Researcher: The target is an H-type lectin domain-containing protein from Paracoccus alkanivorans: MKDIVEIQHDQEQTLVGELQILSATGELFNHVDEGLPMWASHGDRSVRVDVVFRTPFKESPVVTLGLTGIDSAHDQNLRFWLAARNVTPTGFTIECNTWDDTHIARAAISWHAIGAANPAA

The starting binder is an antibody Fv: VH: EVKLVESGGGLVKPGGSLKLSCTASGITLSEYLFSWVRQIPEKRLEWVASIDGTGNTYYPDSVKGRFTISRDNVRNILYLQMSSLRSEDTALYYCARLYKPGYWGQGTLVTVSS VL: DIVMTQAAFSNPVTLGTSASISCRSTKSLLIYRDKNFLYWYLQKPGQSPQLLIYQGSKRASGVPDRFSSSGSGTDFTLRISRVEAEDVGVYYCAQLLHPTFTFGGGTKLEIK

A model of the two together, with the target as the first chain:
């Protein structure tokens, strides 16, 4: 599988009692500058981005995601589906899908992971 | 070093066919959108075909049904099959990656004349 | 179809002075604030076109900062400060709003 890219986001850590919160905001992809598939293609397409937690959790955390920016062609339906995949104590994958004639130039994302802090760390 | 080298141009009669080739080195054609753009000497540029990384193809109405873009991923060669050629198809044909960083070949001349 | 319109000529310029080249589209190319699906290419005499400006105002690699592009929506201007002899050629604007692309007719820059 060749669609997965690891993105560097500056992760913030907050400790609240025995909970760890990791979060980051940043660019998810820019496909318009280089003519990459979310922009310069048709049909089913996806971007997958691996996140490696800077500090592992004791157990798999709960992850939430949200797009904080999206730049798409103005004369077609906007189609996307965002998901967190393969959530483990050490990371997860952000998956952004589009389909049909939708063209997405770039997107930005924010994510939060909340779970038990690793006591050994 | 990225290089795009077009070939296959020449003289052809109206109604005829011609297949252009673009040999790419230093870049993998199947990773990006690649296009054919033609230029009538001393006149405007006109986009005539594109192929994306998944193999979808795109054409303007002026050539749709007459031109076919294709790609050989093993040899890294882009093609333009032209048929039902008309005198207005006479032009210098460039192979290009139009989006950044913007690579163009030197072009191959197609002359459609009786 | 999005039509890109340019004047065929610019007034000849003296080396070291500034030149401006206009481009107009029949449809808004605006993406986000000052980002637009507008591209500028230069074709020097006897050469293939080369990319100068992408996404409205971003300079391609190796393009000097004396080249700049401004405008938004449907009206755009390429400015060349301190024109040099190597700047001679035809300047094309283009819109690359996938899947169809169109080019302006080109504007020839000449030195007095």
């Amino acid at each position: 599988m060749k669609d997965i890219v690891e993105i560097q986001h500056d992760q913030e850590q907050t400790l609240v009692g025995e909970l760890q919160i990791l979060s980051a905001t940043g660019e998810l992809f820019n496909h318009v500058d280089e003519g990459l598939p979310m922009w310069a293609s048709h049909g089913d397409r996806s971007v997958r981005v691996d996140v490696v937690f800077r500090t592992p959790f004791k157990e798999s955390p709960v992850v939430t995601l949200g797009l904080t920016g999206i730049d798409s062609a103005h004369d077609q339906n906007l189609r996307f589906w965002l998901a967190a995949r393969n959530v483990t104590p050490t990371g997860f994958t952000i998956e952004c899908n589009t389909w049909d004639d939708t063209h997405i130039a770039r997107a930005a994302i924010s994510w939060h992971a909340i779970g038990a802090a690793n006591p050994a760390a | 070093e990225v290089k795009l080298v077009e070939s296959g141009g020449g003289l052809v009669k109206p109604g005829g066919s011609l297949k252009l080739s673009c040999t790419a080195s230093g870049i993998t054609l199947s990773e990006y959108l690649f296009s054919w753009v033609r230029q009538i000497p001393e006149k405007r540029l006109e986009w005539v075909a594109s192929i994306d990384g998944t193999g979808n193809t795109y054409y303007p109405d002026s050539v749709k049904g007459r031109f076919t873009i294709s790609r050989d991923n093993v040899r890294n060669i882009l093609y333009l099959q032209m048929s039902s050629l008309r005198s207005e198809d006479t032009a210098l044909y460039y192979c290009a990656r139009l989006y950044k960083p913007g690579y163009w070949g030197q072009g191959t001349l197609v002359t459609v004349s009786s | 179809d999005i039509v890109m319109t340019q004047a065929a000529f610019s007034n000849p310029v003296t080396l070291g002075t500034s030149a401006s080249i206009s481009c107009r589209s029949t449809k808004s190319l605006l993406i986000y604030r000052d980002k637009n699906f507008l591209y500028w290419y230069l074709q020097k005499p006897g050469q293939s076109p080369q990319l100068l400006i992408y996404q409205g105002s971003k300079r391609a690699s190796g393009v000097p900062d004396r080249f700049s592009s401004s405008g938004s929506g449907t009206d755009f201007t390429l400015r060349i400060s301190r024109v040099e002899a190597e700047d001679v050629g035809v300047y094309y604007c283009a819109q690359l709003l996938h899947p169809t692309f169109t080019f302006g007719g080109g504007t020839k820059l000449e030195i007095k």

Where do they meet?

Modeller: Mostly on target loops. The heavy chain follows the stretch from Asp33 to His42, while the light chain reaches Val32, Trp39 and the area around Asp71. Numbering is sequential along each chain, and residues without a heavy-chain or light-chain label are the target's. Every structure and outcome here is predicted, with no measurements involved.

Researcher: Assume heavy-chain Y32R is introduced. Is binding predicted to drop?

Modeller: No, it's predicted to rise sharply. The tyrosine in CDR-H1 rests against Leu36. Arginine keeps that contact and adds a salt bridge to Glu34, so charge pairing probably helps. Next door, heavy-chain Leu33 gains a backbone hydrogen bond with Gly35, although light-chain Lys58 loses its bridge to Asp33. This becomes the working design.

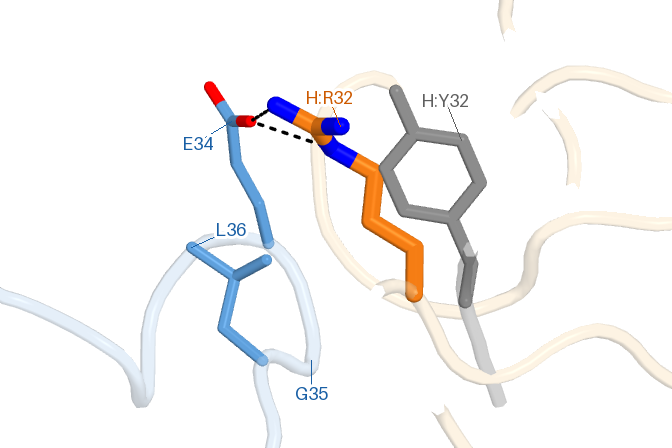
Heavy-chain Y32R, with the old side chain gray, the new one orange, and target Glu34, Gly35 and Leu36 blue. Here and below, any dashes link polar atoms that lie close in one sampled model; a bond that most other predictions lack is treated as absent in the text.

Researcher: With heavy-chain D52N and light-chain L30V, would you expect a stronger or weaker binder?

Modeller: Much weaker, by prediction. Heavy-chain Asp52 in CDR-H2 hydrogen-bonds to Ser41, and light-chain Leu30 in CDR-L1 grazes His74. The variant has no reliable bound structure, so I can't describe new contacts or blame either swap.

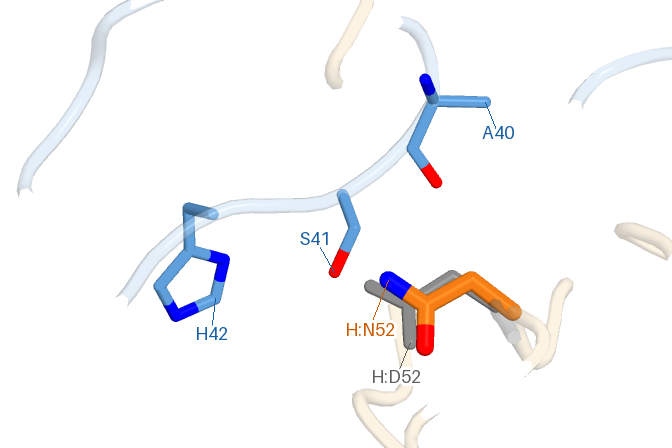
Heavy-chain D52N, overlaid on the earlier pose beside target Ala40, Ser41 and His42.

Researcher: So if I introduce heavy-chain D52I and light-chain H98G, does binding go down?

Modeller: Yes, predicted binding drops steeply. Isoleucine cannot reproduce the aspartate's hydrogen bond to Ser41, and glycine removes the CDR-L3 ring lying against Ala40 and Ser41. Either could matter, but the variant's placement is uncertain.

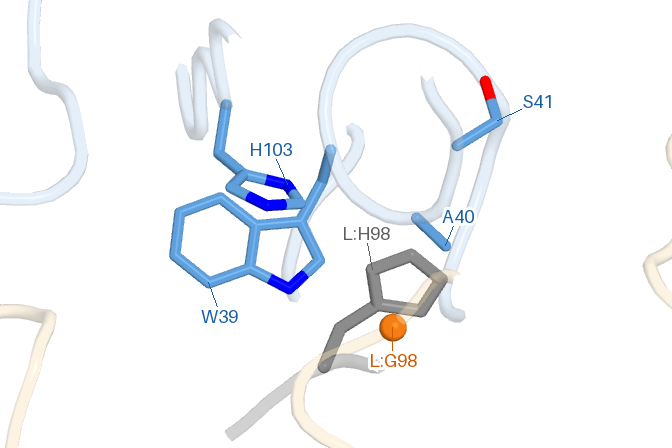
Light-chain H98G with target Trp39, Ala40, Ser41 and His103.

Researcher: Assume heavy-chain R97N and light-chain Y32S. Is a drop predicted?

Modeller: No, binding is predicted to stay about level. The CDR-H3 arginine only brushes Glu34 here, and asparagine makes no lasting contact. In CDR-L1, serine trades tyrosine's packing against Asp71 and Ala105 for a hydrogen bond to Asp71. Light-chain Lys35 also replaces light-chain Arg33 as Asp71's salt-bridge partner, so the exchanges may cancel. Neither swap is kept.

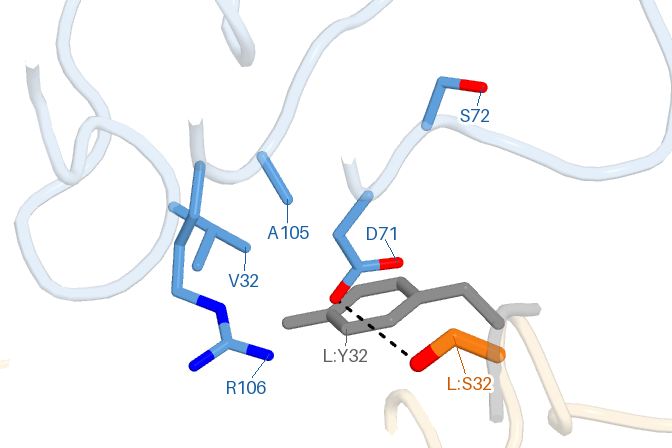
Light-chain Y32S with target Asp71, Ala105 and Arg106.

Researcher: Would light-chain Y32R make a stronger or weaker binder?

Modeller: Weaker, in the prediction. Arginine bridges to Asp71, but light-chain Arg33 loses its own bridge there. The Ala105 contact goes too, as does light-chain Ile31's backbone bond with His74. The new charge seems to displace an existing pairing while unsettling the loop.

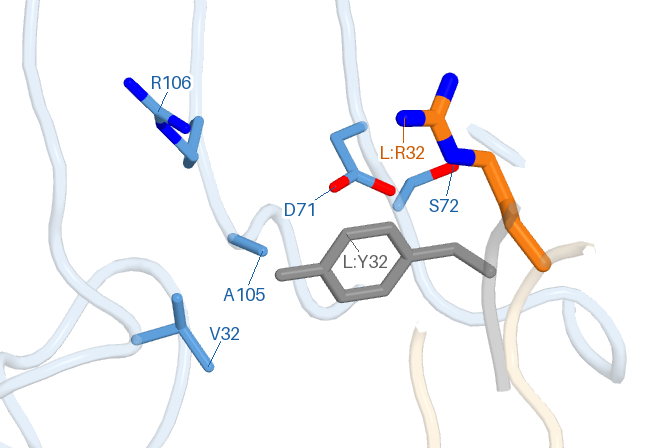
Light-chain Y32R with target Asp71, Ala105 and Arg106.

Researcher: If I introduce light-chain I31A and N36H, does binding go down?

Modeller: No, predicted binding goes up. Alanine gives up isoleucine's contact with Ala73 but keeps Trp39 and the backbone pairing with His74. Light-chain Leu30 now packs against His74, and light-chain Arg33 against Asp71. A smaller side chain may let CDR-L1 settle closer. Light-chain position 36 has no stable contact before or after, yet could contribute indirectly. Both swaps join the working design.

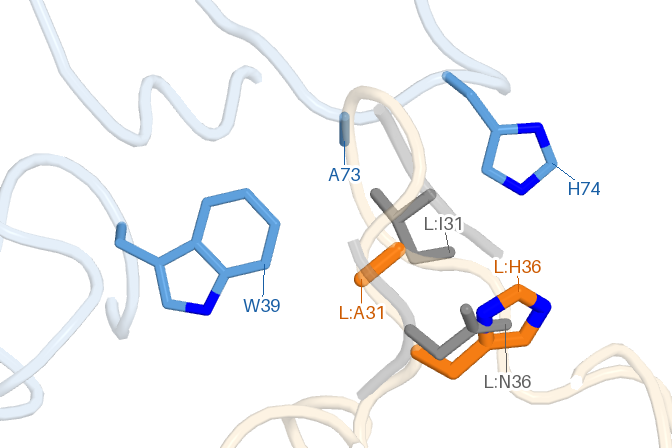
Light-chain I31A and N36H with target Trp39, Ala73 and His74.

Researcher: Suppose heavy-chain D52I comes with light-chain H98Q. Is binding predicted to fall?

Modeller: Yes, a large fall is predicted, with no trustworthy pose. The original residues contact Ser41 and Ala40 respectively. Every variant replacing heavy-chain Asp52 fares badly, suggesting its hydrogen bond matters, though each carries a second swap.

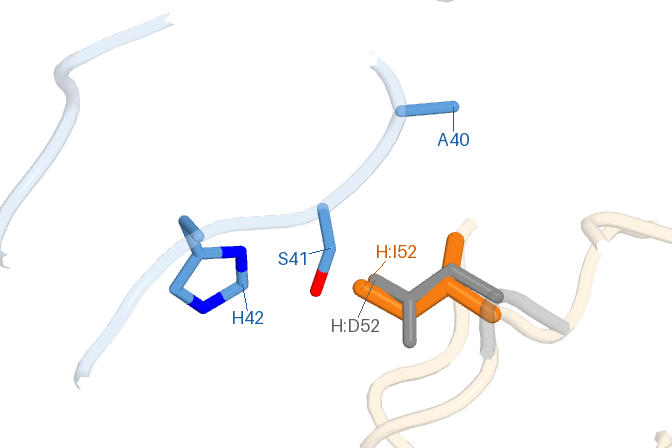
Heavy-chain D52I, overlaid on the earlier pose beside target Ala40, Ser41 and His42.

Researcher: Heavy-chain Y99I with light-chain A31G: stronger or weaker?

Modeller: Far weaker, as modelled. The CDR-H3 tyrosine lies across Glu34 and Gly35, and the alanine touches Trp39. Losing the ring and adding a flexible glycine could loosen both patches, but the new contacts can't be placed with confidence.

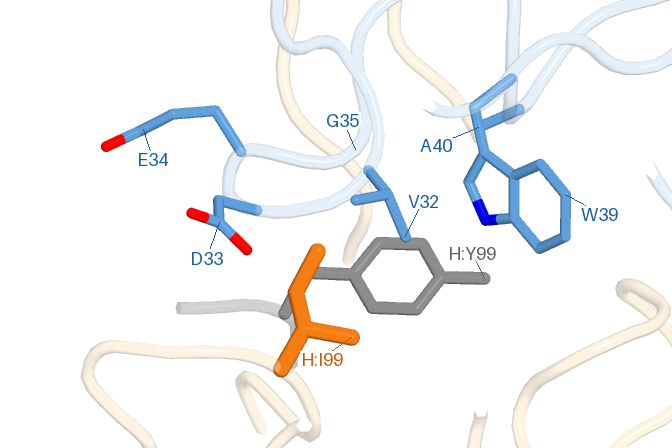
Heavy-chain Y99I with target Glu34, Gly35 and Trp39.

Researcher: So if I introduce light-chain Y54H, does binding go down?

Modeller: Yes, predicted binding drops a long way. Both side chains at this framework position merely skim Asp33, which doesn't explain it. The cause may be indirect: light-chain Leu30 loses His74 and light-chain Ala31 loses Trp39, even as heavy-chain Tyr99 gains contact with Trp39.

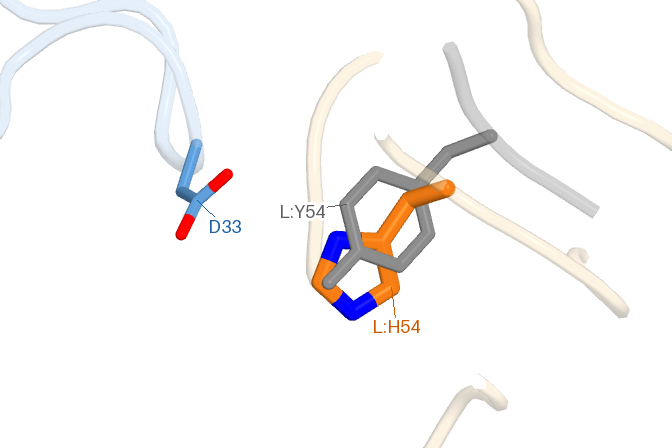
Light-chain Y54H with target Asp33.

Researcher: Assume heavy-chain N56L and K100R. Is binding predicted to drop?

Modeller: Yes, it's predicted to drop heavily. In CDR-H2, leucine still touches His42 but cannot make asparagine's hydrogen bonds to Ser41 and His42. In CDR-H3, arginine keeps lysine's backbone bond with Asp33, loses the packing there and adds a bridge to Glu34. The missing hydrogen bonds are a plausible cause, though neither swap is isolated.

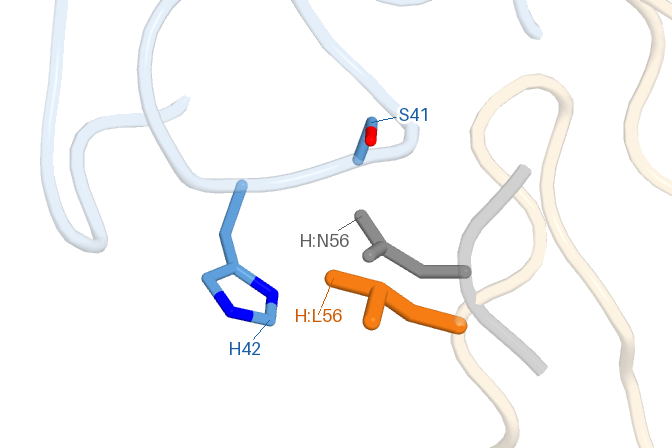
Heavy-chain N56L with target Ser41 and His42.

Researcher: With light-chain F37Y, would you call the result stronger or weaker?

Modeller: Predicted to be weaker. Phenylalanine in CDR-L1 sits against Val32 and Trp39, and tyrosine keeps only Trp39. Light-chain Leu30 and Ala31 again lose His74 and Trp39 respectively, so accommodating the extra hydroxyl may shift the loop.

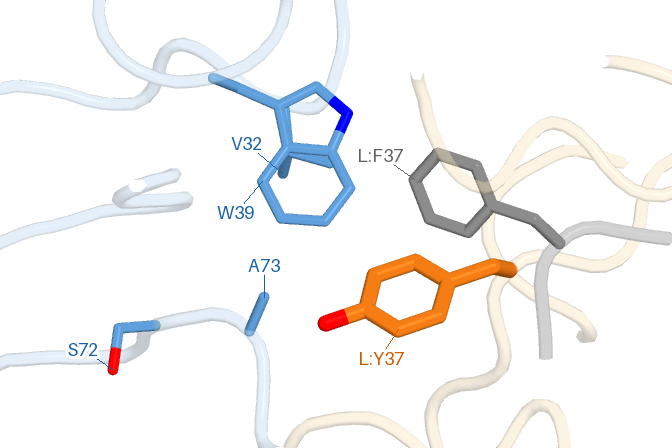
Light-chain F37Y with target Val32 and Trp39.

Researcher: If I introduce light-chain L30F, does binding go down?

Modeller: Yes, computed binding falls sharply. Leucine packs against His74 and hydrogen-bonds to it through its own backbone, whereas phenylalanine hardly reaches it. Light-chain Ala31 and Tyr32 both lose Trp39, suggesting the larger ring disturbs the loop's seating.

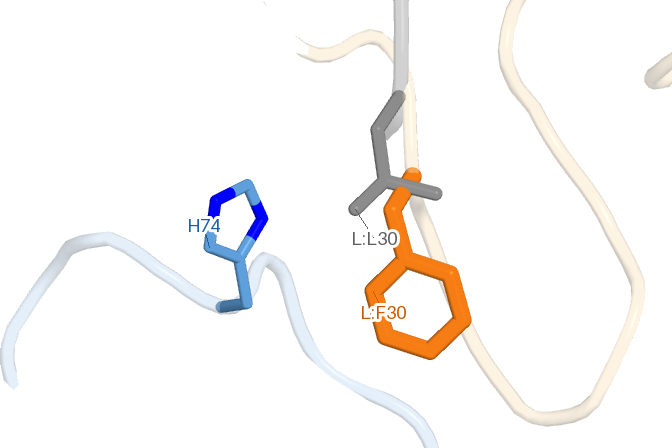
Light-chain L30F with target His74.

Researcher: Suppose heavy-chain T28L is made. Is a drop predicted?

Modeller: No, predicted binding stays about level. Threonine in CDR-H1 grazes the target's first three residues, and leucine grazes Met1 and Asp3. Such glancing contacts probably contribute little, and the swap isn't kept.

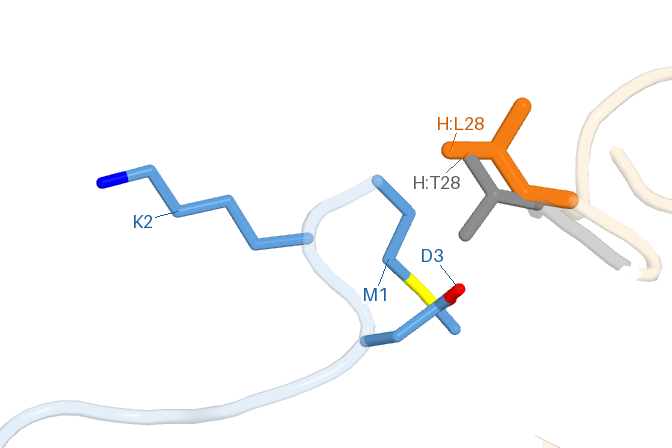
Heavy-chain T28L with target Met1, Lys2 and Asp3.

Researcher: Would heavy-chain Y99I alone be stronger or weaker?

Modeller: Much weaker, by prediction. Isoleucine retains Glu34 but loses Gly35. Two backbone pairings also disappear, heavy-chain Leu33 with Gly35 and heavy-chain Lys100 with Asp33. The flat ring appears to hold this target loop in register in a way the shorter, branched side chain cannot.

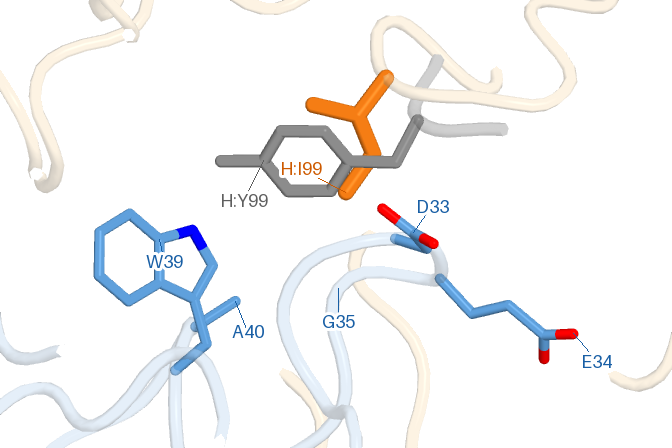
Heavy-chain Y99I with target Asp33, Glu34 and Gly35.

Researcher: So if I introduce heavy-chain R97F and light-chain F37S, does binding go down?

Modeller: No, it's predicted to go up. In the working design, this arginine makes a salt bridge and a hydrogen bond with Glu34, while phenylalanine simply packs against it. Serine gives up the contacts with Val32 and Trp39, and light-chain His98 regains Ser41. These contacts don't readily explain the gain. Perhaps heavy-chain Arg32 already satisfies Glu34's charge, but neither swap can take sole credit. Both enter the working design.

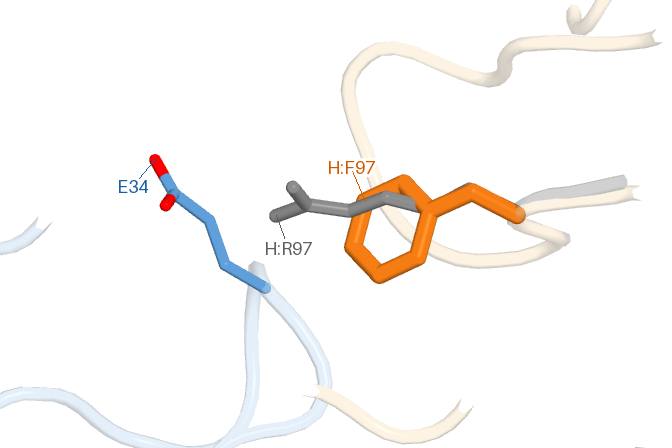
Heavy-chain R97F with target Glu34.

Researcher: Assume heavy-chain L33M and G53Y. Is binding predicted to drop?

Modeller: Yes, a drop is predicted. Methionine keeps leucine's Ala40 contact but loses the backbone bond with Gly35. In CDR-H2, tyrosine lies against Pro37 and Arg45, where glycine only brushes Pro37, yet heavy-chain Asn56 loses hydrogen bonds to Ser41 and His42. The added packing seems not to repay those losses.

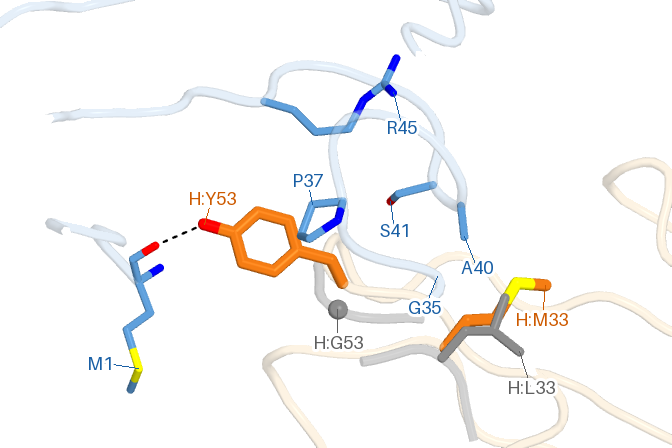
Heavy-chain G53Y and L33M with target Gly35, Pro37, Ala40 and Arg45.

Researcher: Would heavy-chain G26S give a stronger or weaker binder?

Modeller: Neither, as predicted binding is comparable. This CDR-H1 position makes no persistent target contact with either residue, and the swap is left out.

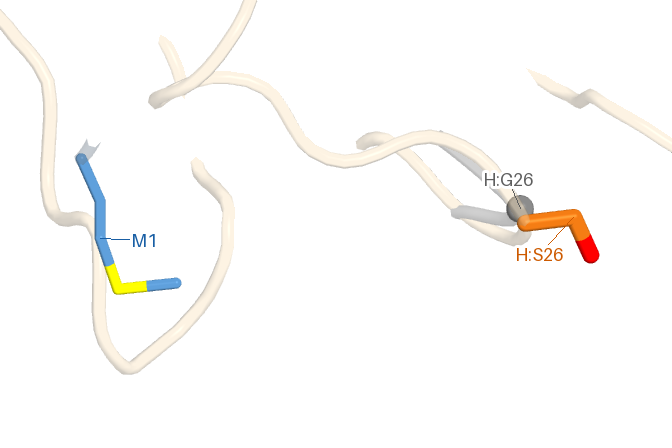
Heavy-chain G26S with target Met1.

Researcher: Which design comes out best overall?

Modeller: The one carrying heavy-chain Y32R and R97F with light-chain I31A, N36H and F37S. It is predicted to bind far better than the start, with a confidently modelled interface.

Its sequence is: VH: EVKLVESGGGLVKPGGSLKLSCTASGITLSERLFSWVRQIPEKRLEWVASIDGTGNTYYPDSVKGRFTISRDNVRNILYLQMSSLRSEDTALYYCAFLYKPGYWGQGTLVTVSS VL: DIVMTQAAFSNPVTLGTSASISCRSTKSLLAYRDKHSLYWYLQKPGQSPQLLIYQGSKRASGVPDRFSSSGSGTDFTLRISRVEAEDVGVYYCAQLLHPTFTFGGGTKLEIK

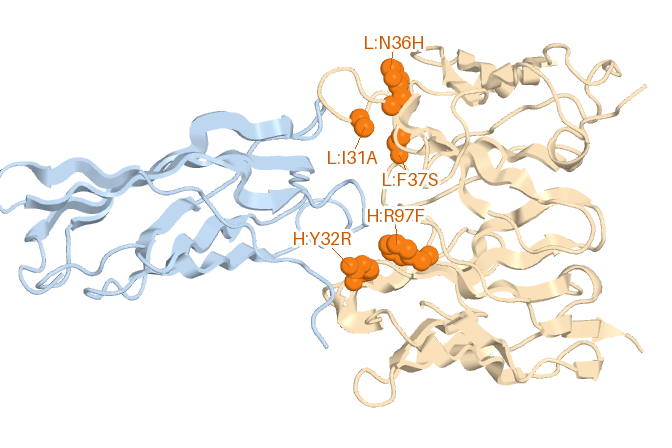
The whole final complex, with the target pale blue, the binder pale orange and side chains that differ from the start as orange spheres.

Researcher: What does this target want from a binder?

Modeller: Around Glu34 and Gly35, the predictions favor a positive charge at heavy-chain 32 and tyrosine's ring at heavy-chain 99, with the backbone bonds from heavy-chain Leu33 and Lys100 intact. At Ser41 and His42, they favor keeping the short hydrogen-bonding side chains of heavy-chain Asp52 and Asn56, with light-chain His98 packed nearby, though that evidence comes from paired swaps.

Along Trp39, Asp71 and His74, they favor a closely seated CDR-L1, with light-chain Leu30 and Tyr32 supplying packing and light-chain Arg33 a salt bridge. Small residues at light-chain 31 and 37 and phenylalanine at heavy-chain 97 do well alongside their partner swaps. The predictions argue against extra bulk at light-chain 30 or 37, histidine in place of light-chain Tyr54, and new salt bridges or packing that come at the cost of the hydrogen bonds to Gly35, Ser41, His42 or His74.